The target is the glucose-repressible protein Grg1, from Dikarya.

Target sequence: MESAKQAINYVSETIQGAASGASKETNKEIAKDNNVNVGTRLSAAKDAVGDKVDQTTHENKAEAHKQYAKA

Starting minibinder: QTRALILINLYLNAFFLYKVEKSDNLTEEEVSIVKRTLKSIRRKLSRLKESFPEGSEDKKFVSRIIDDVEDMIDILEIIEEVLKDERRESQ

Predicted starting complex, target first:
């Protein structure tokens, strides 16, 4: 019961981390595009910062759920 | 050790978020300072990684933190280039 809840949460956090990572990469590509105006590039670069923080947060939560499931 | 590594990761995330994303007035100098700080932290983490046995969970975890720091540095290099381009456009 508890182990199954930890496994479900592990999968959920892993998916959310992957989504945040994909957003991060998209924003990095926008920020590097010289055809995009500088203001939009800066906004995208700052969004990539937020995406990185979100990605790491979800990955850490996923790892915590995995460790509890193994305990 | 694991608790200390978790705290380091939390501090890095908070540092990155509030110094960079939440900054209202991010300058090239501030980006350079944050990037140098992260590079120093990466060096210290690399030395810490060497202290753990191969295959240990602590070594794997510190390796993930190093990867996170490298990604943060990469994003800062992108921001630095955008800020340089902004400065050139205002010339």
């Amino acid at each position: 019961m508890e182990s199954a809840k930890q496994a479900i949460n592990y999968v959920s956090e892993t998916i959310q981390g992957a989504a945040s990572g994909a957003s991060k990469e998209t924003n990095k590509e926008i920020a590097k595009d010289n055809n995009v105006n500088v203001g939009t590039r800066l906004s995208a670069a700052k969004d990539a910062v937020g995406d990185k923080v979100d990605q790491t947060t979800h990955e850490n939560k996923a790892e915590a759920h995995k460790q509890y499931a193994k305990a | 050790q694991t608790r200390a590594l978790i705290l380091i990761n939390l501090y890095l995330n908070a540092f990155f978020l509030y110094k960079v994303e939440k900054s209202d007035n991010l300058t090239e100098e501030e980006v350079s300072i944050v990037k140098r700080t992260l590079k120093s932290i990466r060096r210290k983490l690399s030395r810490l990684k060497e202290s753990f046995p191969e295959g240990s969970e602590d070594k794997k975890f510190v390796s993930r933190i190093i990867d996170d720091v490298e990604d943060m540095i990469d994003i800062l290099e992108i921001i630095e280039e955008v800020l340089k381009d902004e400065r050139r456009e205002s010339q």

Every structure and every effect on binding described here is a computed prediction, not a measurement.

Our first mutant carries Glu57→Gln, Asp68→Glu and Val82→Glu, all in the binder's third helix. In the starting design, our template, Glu57 lies near the target's like-charged Glu63, Asp68 forms a salt bridge with target Lys52, and Val82 packs against target Ala31, Arg41 and Leu42. The combination is expected to hurt badly. No reliable complex emerges. A charge in Val82's largely nonpolar site may be costly, though any of the substitutions could be responsible.

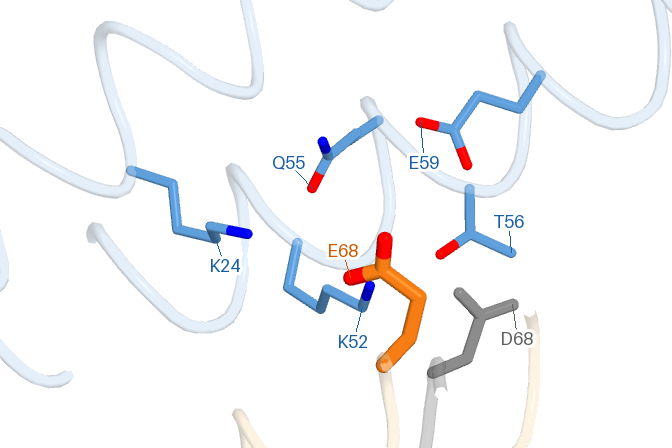
Asp68→Glu laid onto the template's pose near target Lys52 and Glu59, with the old side chain gray, the new one orange and target residues blue. Here and below, any dashes link polar atoms that lie close in one sampled model; the description keeps to bonds found in a majority of the models.

Next comes Lys49→Arg, in the binder's second helix, where the lysine has no steady target contact. Binding is expected to stay about the same, so we keep the template. Arginine preserves the charge and likewise makes no lasting contact.

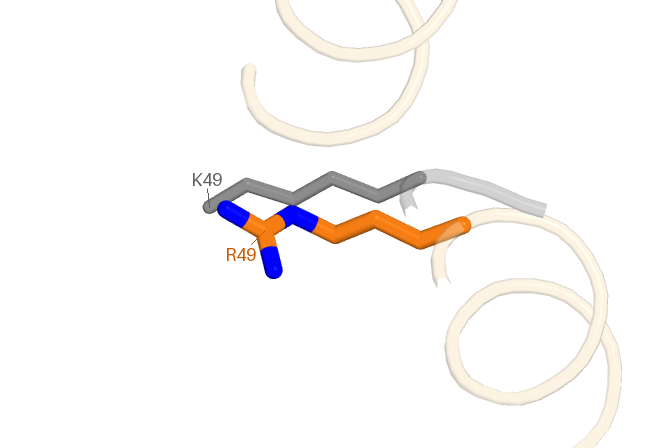
Lys49→Arg, with no target residue close enough to draw.

Now take Phe16→Trp, Asp71→Ser and Asp85→Ser. Phe16, in the first helix, rests on target Val49 and Lys52. Asp71 pairs with target Lys24 and Lys52, and Asp85 with target Arg41. These substitutions are expected to hurt severely. The pose becomes uncertain, perhaps because the serines give up charge pairing while the larger ring needs more room.

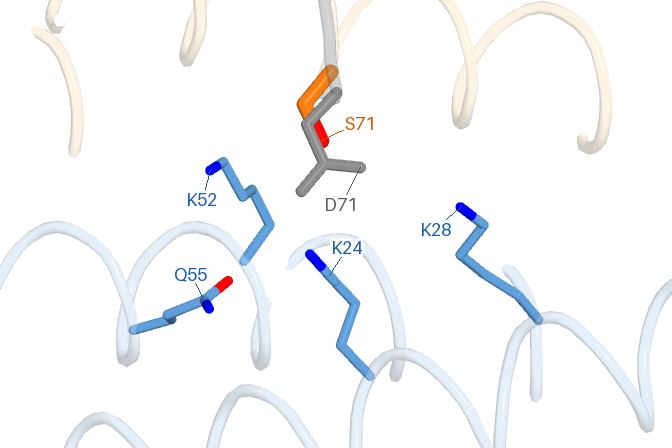
Asp71→Ser beside target Lys24, Lys28 and Lys52.

Ile75→Phe, Ile78→Trp and Val82→Gln alter a nonpolar stripe along the third helix. Ile75 lies against target Lys24, Lys28, Ala48 and Lys52, Ile78 against target Lys28, Ala31 and Lys32, and Val82 by target Leu42. We expect this to hurt a great deal. There is no dependable pose to inspect, but bulkier side chains could hold the helices apart.

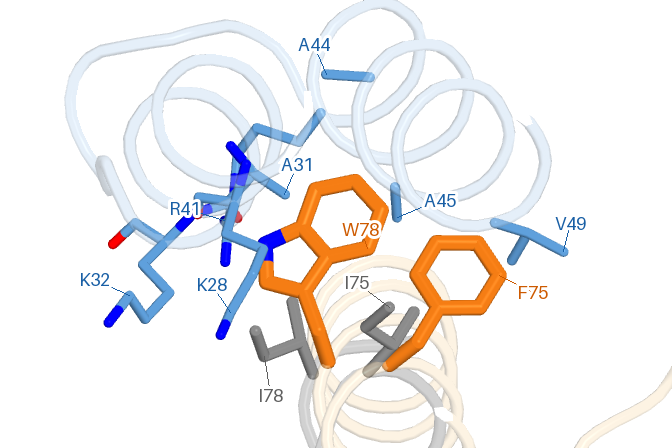
Ile75→Phe and Ile78→Trp laid onto the template's pose near target Lys28, Ala31 and Lys32.

Another mutant combines Asp74→Ser, Ile75→Glu and Val82→Phe. Asp74 forms a salt bridge with target Lys28, while Ile75 and Val82 supply the packing just described. It is expected to hurt heavily. The binder finds no convincing placement. Charge pairing, greasiness and size all change together, so we cannot separate their costs.

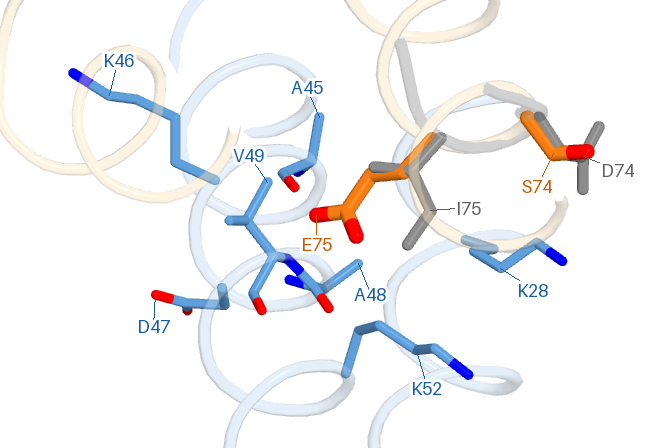
Ile75→Glu and Asp74→Ser laid onto the template's pose near target Lys28, Ala48 and Lys52.

Consider Glu30→Ser, Asp74→Glu and Glu89→Ala. Glu30 has no steady partner, Asp74 pairs with target Lys28, and Glu89, near the binder's end, touches target Val38. Little change is expected, and the template stays. Glu74 keeps the salt bridge and adds packing against Lys28, Ala89 loses Val38, and binder Leu26 picks up target Lys46. Gains and losses may cancel.

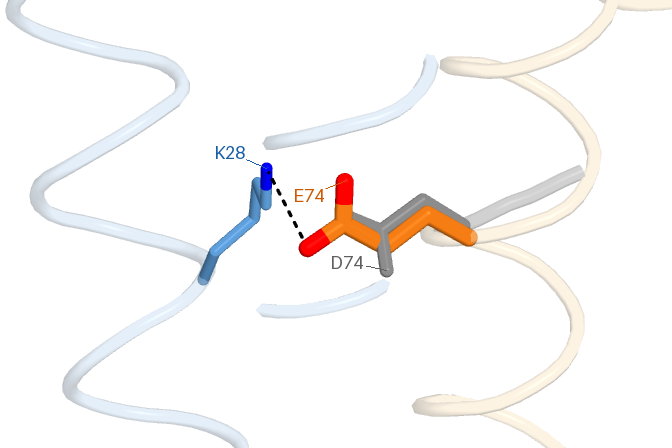
Asp74→Glu beside target Lys28.

We turn to Val20→Ile, Ser23→Asn and Ile78→Trp. Val20 touches target Val49, Ser23 in the following loop has a backbone hydrogen bond with target Lys46, and Ile78 sits against target Lys28, Ala31 and Lys32. Together they are expected to hurt badly. No trustworthy complex forms. Both mutants with Trp78 behave this way, which suggests crowding, although neither tests it alone.

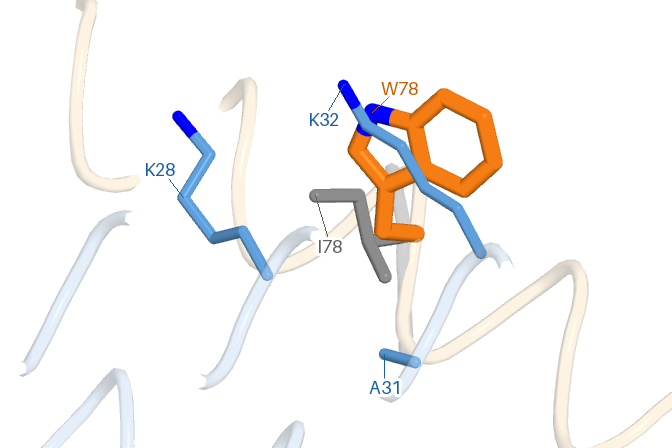
Ile78→Trp beside target Lys28, Ala31 and Lys32.

Thr2→Val changes the start of the first helix, where threonine makes no steady target contact. This is expected to help, and the mutant becomes our template. Valine, similar in shape but lacking the hydroxyl, has no steady partner either, so the contacts do not explain the gain.

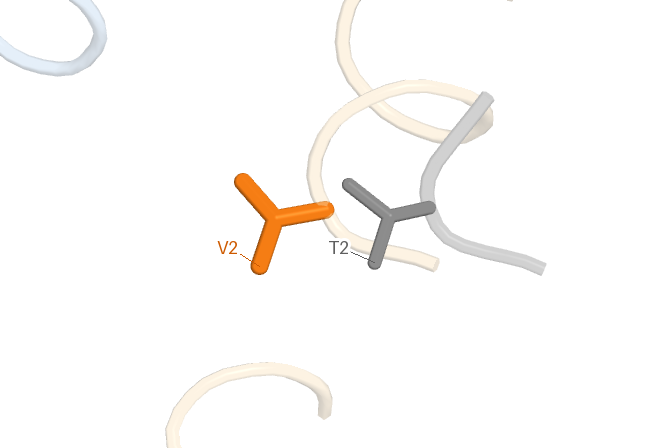
Thr2→Val, with no target residue within drawing range.

On that template we try Val20→Leu, Asp68→Ser and Val82→Ala. Val20 touches target Val49, Asp68 pairs with target Lys52, and Val82 rests on target Arg41 and Leu42. The set is expected to hurt. Leu20 keeps Val49, but Ser68 offers Lys52 only a hydrogen bond, and Ala82 holds Leu42 while losing Arg41. Those losses may outweigh new first-helix contacts with target Asn60 and Gln67.

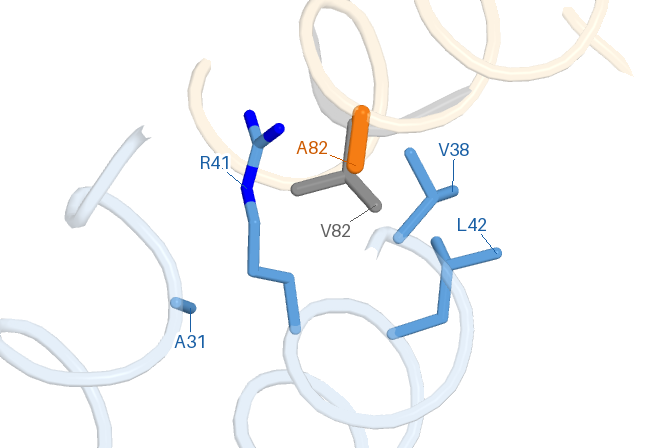
Val82→Ala near target Ala31, Val38, Arg41 and Leu42.

Next are Glu21→Leu, Lys39→Ile and Asp74→Glu. Glu21 lies against target Val49, Lys39 has no steady partner, and Asp74 pairs with target Lys28. We expect the mutant to hurt binding. Leu21 adds target Lys46, Ile39 stays out of contact, and Glu74 keeps its salt bridge. However, binder Phe16 slips off target Lys52, so the added packing may come at a price nearby.

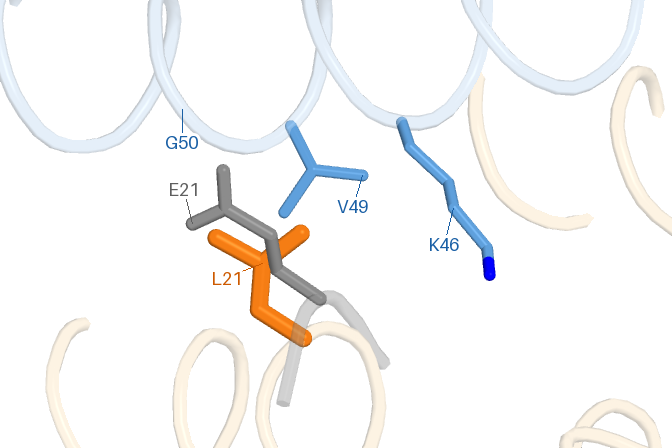
Glu21→Leu near target Lys46, Val49 and Gly50.

Now we make Phe16→Tyr, Arg64→Lys and Asp71→Glu. Phe16 covers target Val49 and Lys52. In this template, Arg64 pairs with target Glu63, and Asp71 with target Lys24, Lys28 and Lys52. These substitutions are expected to hurt. Glu71 preserves its salt bridges and Lys64 switches to target Glu59, but Tyr16 has no steady contact. Binder Asn9, Asn13 and Val20 also lose contacts, suggesting that the first helix shifts, possibly to accommodate the added hydroxyl.

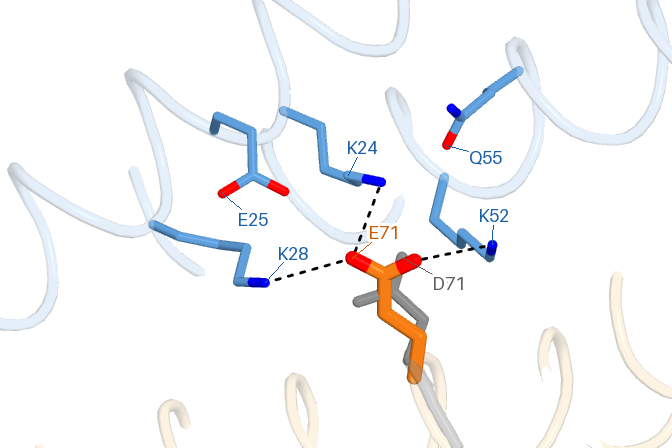
Asp71→Glu among target Lys24, Glu25, Lys28 and Lys52.

Here is Glu89→Ala alone, shortening the side chain that touches target Val38. It is expected to hurt greatly. Ala89 loses that contact, and far away binder Phe16 loses target Lys52 and binder Glu21 loses target Val49. Glu89 may help hold the overall pose. Yet the same substitution was part of a neutral mutant on the earlier template, so its cost seems to depend on context.

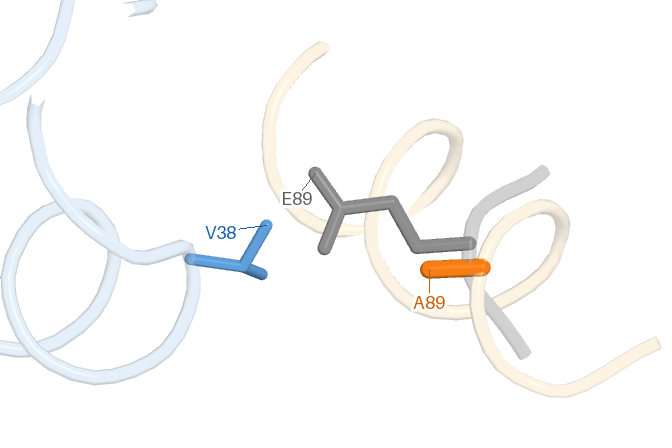
Glu89→Ala beside target Val38.

The next mutant brings together Leu10→Gln, Ile33→Ser and Lys39→Ile. Leu10 only grazes target Asn60, and the other two, in the second helix, have no steady target contacts. It is expected to help greatly, and all three substitutions enter the template. Gln10 settles against Asn60, while binder Val2 gains target Glu63 and Gln67, and binder Ile6 gains Glu63. An amide may suit this polar patch better than leucine. Still, Ser33 and Ile39 could act indirectly despite remaining out of contact, so the credit is shared.

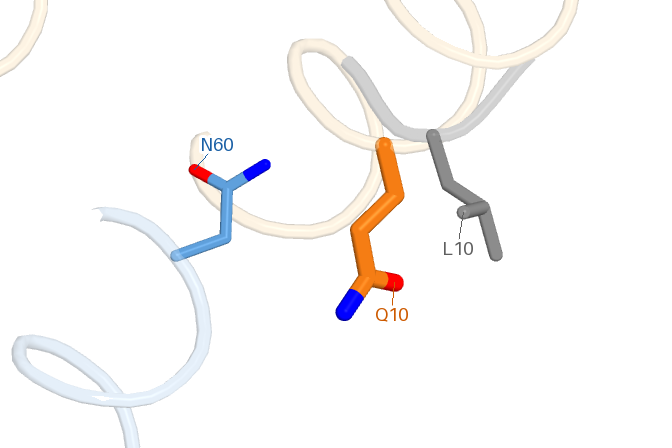
Leu10→Gln beside target Asn60.

Ile6→Thr changes a first-helix residue that now packs against target Glu63 and Ala64. We expect it to hurt severely. Thr6 has no steady contact, binder Val2 comes off target Glu63 and Gln67, and binder Asn9 loses its packing on target Asn60. Contacts gained farther along do not compensate. Isoleucine's larger nonpolar surface probably anchors this end of the helix.

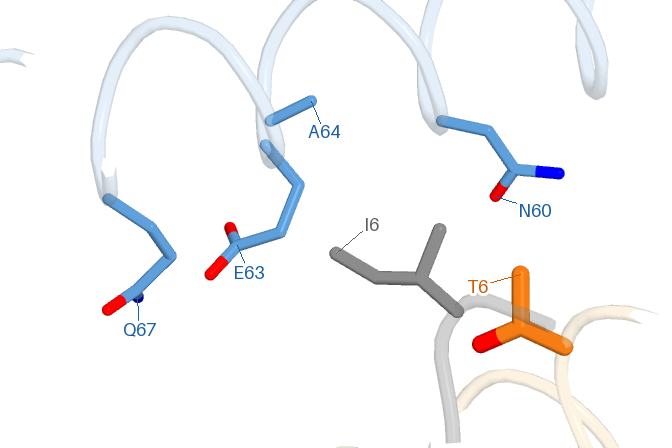
Ile6→Thr near target Asn60, Glu63, Ala64 and Gln67.

Then come Arg3→Tyr, Asn9→Asp and Val82→Asn. Arg3 brushes target Gln67 and Ala71, Asn9 hydrogen-bonds to target Asn60, and Val82 packs against target Arg41 and Leu42. The trio is expected to hurt badly. No pose is well supported. Asp9 cannot donate a side-chain hydrogen bond and brings negative charge near an acidic stretch of the target, while Asn82 puts a polar group by Leu42. Either could contribute.

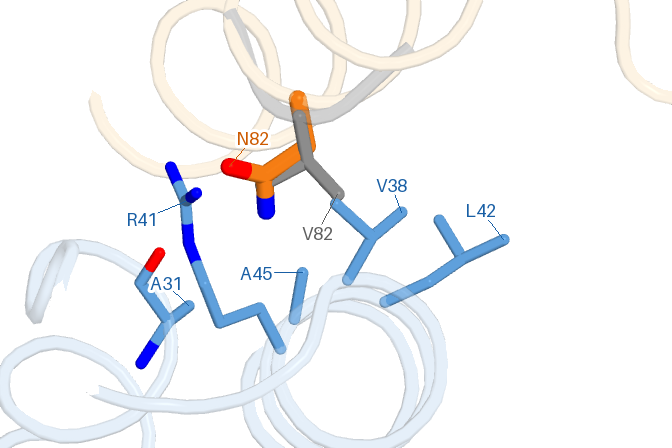
Val82→Asn laid onto the template's pose near target Ala31, Arg41 and Leu42.

Take Arg3→Leu, Met72→Glu and Glu86→Gln. Arg3 only skims target Gln67 and Ala71, while in the third helix Met72 touches target Lys52 and Glu86 touches target Val38. This combination is expected to help, and it becomes the template. Leu3 packs against Gln67, and Glu72 and Gln86 keep their predecessors' partners. Closer packing at position 3 may matter, as may an acid near Lys52, though Glu72 shows no salt bridge. None of the three is tested alone.

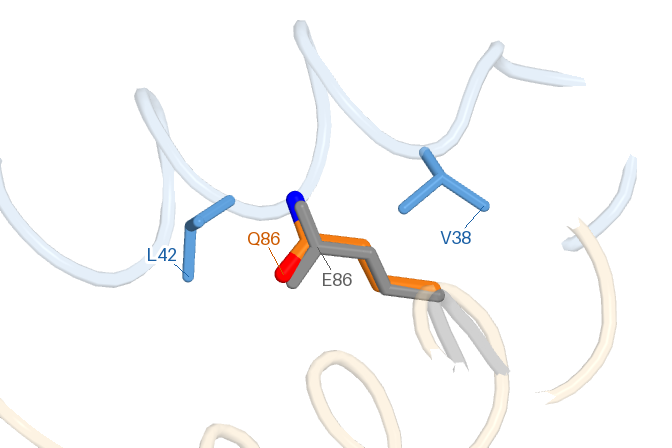
Glu86→Gln near target Val38 and Leu42.

We move to Val2→Leu, Phe61→Leu and Asp71→Ser. Val2 lies against target Glu63 and Gln67, Phe61 against Glu63, and Asp71 pairs with target Lys24, Lys28 and Lys52. These are expected to hurt heavily. Leu2 keeps only Gln67, and Leu61 scarcely reaches Glu63. Ser71 hydrogen-bonds to Lys24 and still touches Lys52, but the salt bridges are gone. New hydrogen bonds from binder Gln10 apparently cannot offset the thinner packing and lost charge.

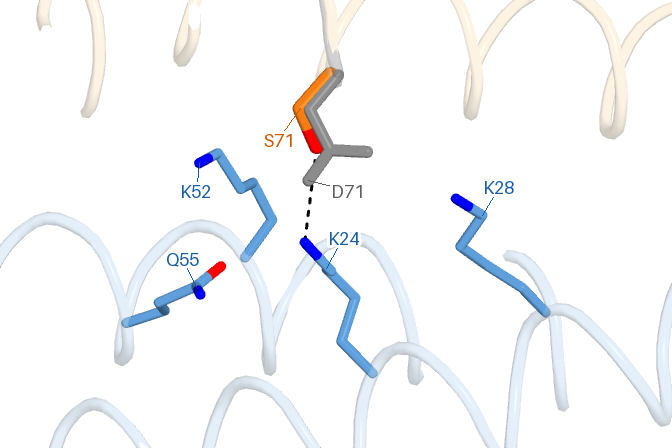
Asp71→Ser near target Lys24, Lys28, Lys52 and Gln55.

Now consider Leu3→Tyr, Glu21→Ser and Ile75→Gln. Leu3 rests on target Gln67, Glu21 on target Val49 and Gly50, and Ile75 on target Lys24, Lys28 and Lys52. The mutant is expected to hurt a great deal. Tyr3 makes no steady contact, and Ser21 keeps only Val49. Gln75 trades Lys52 for target Ala48 and Val49, hydrogen-bonding to the latter's backbone. Binder Val2, Gln10 and Phe16 all lose packing, so the first helix probably sits less snugly.

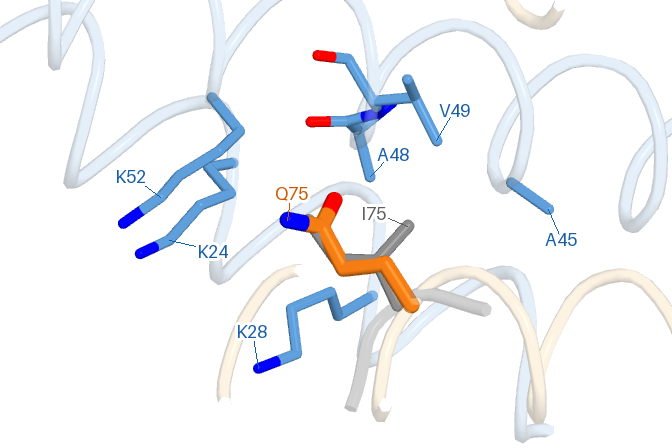
Ile75→Gln among target Lys24, Lys28, Ala48, Val49 and Lys52.

The best design overall carries Thr2→Val, Arg3→Leu, Leu10→Gln, Ile33→Ser, Lys39→Ile, Met72→Glu and Glu86→Gln. It is predicted to bind far better than the starting design, with a confidently modelled interface.

Final sequence: QVLALILINQYLNAFFLYKVEKSDNLTEEEVSSVKRTLISIRRKLSRLKESFPEGSEDKKFVSRIIDDVEDEIDILEIIEEVLKDQRRESQ

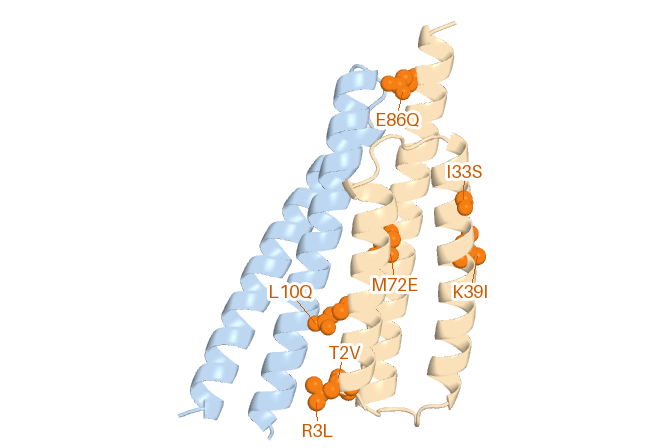
The whole final complex, with the target pale blue, the binder pale orange and side chains that differ from the start as orange spheres.

So what does Grg1 want? The predictions favor a binder that lays its first and third helices against the target's helices. On the first, they favor aliphatic side chains at positions 2, 3 and 6, facing target Glu63, Ala64 and Gln67. Neutral amides at 9, 10 and 13 meet the target's polar patch of Thr56, Thr57 and Asn60, and nonpolar Phe16, Leu17 and Val20 cover target Val49 and Val53.

On the third helix, they favor compact, branched hydrophobes at 75, 78 and 82, against the target's lysine stems, Ala31 and Leu42. Acids at 68, 71, 74 and 85 pair with target Lys24, Lys28, Lys52 and Arg41. Phe61 and Arg64 meet target Glu63, and long side chains at 86 and 89 reach target Val38.

The predictions most directly disfavor threonine at 6 and, depending on context, alanine at 89. With less certainty, because these substitutions come in groups, they argue against bulky rings at 75, 78 or 82, polar residues at 75 or 82, tyrosine at 3, enlarging Phe16, and serine in place of the acids at 68, 71, 74 or 85.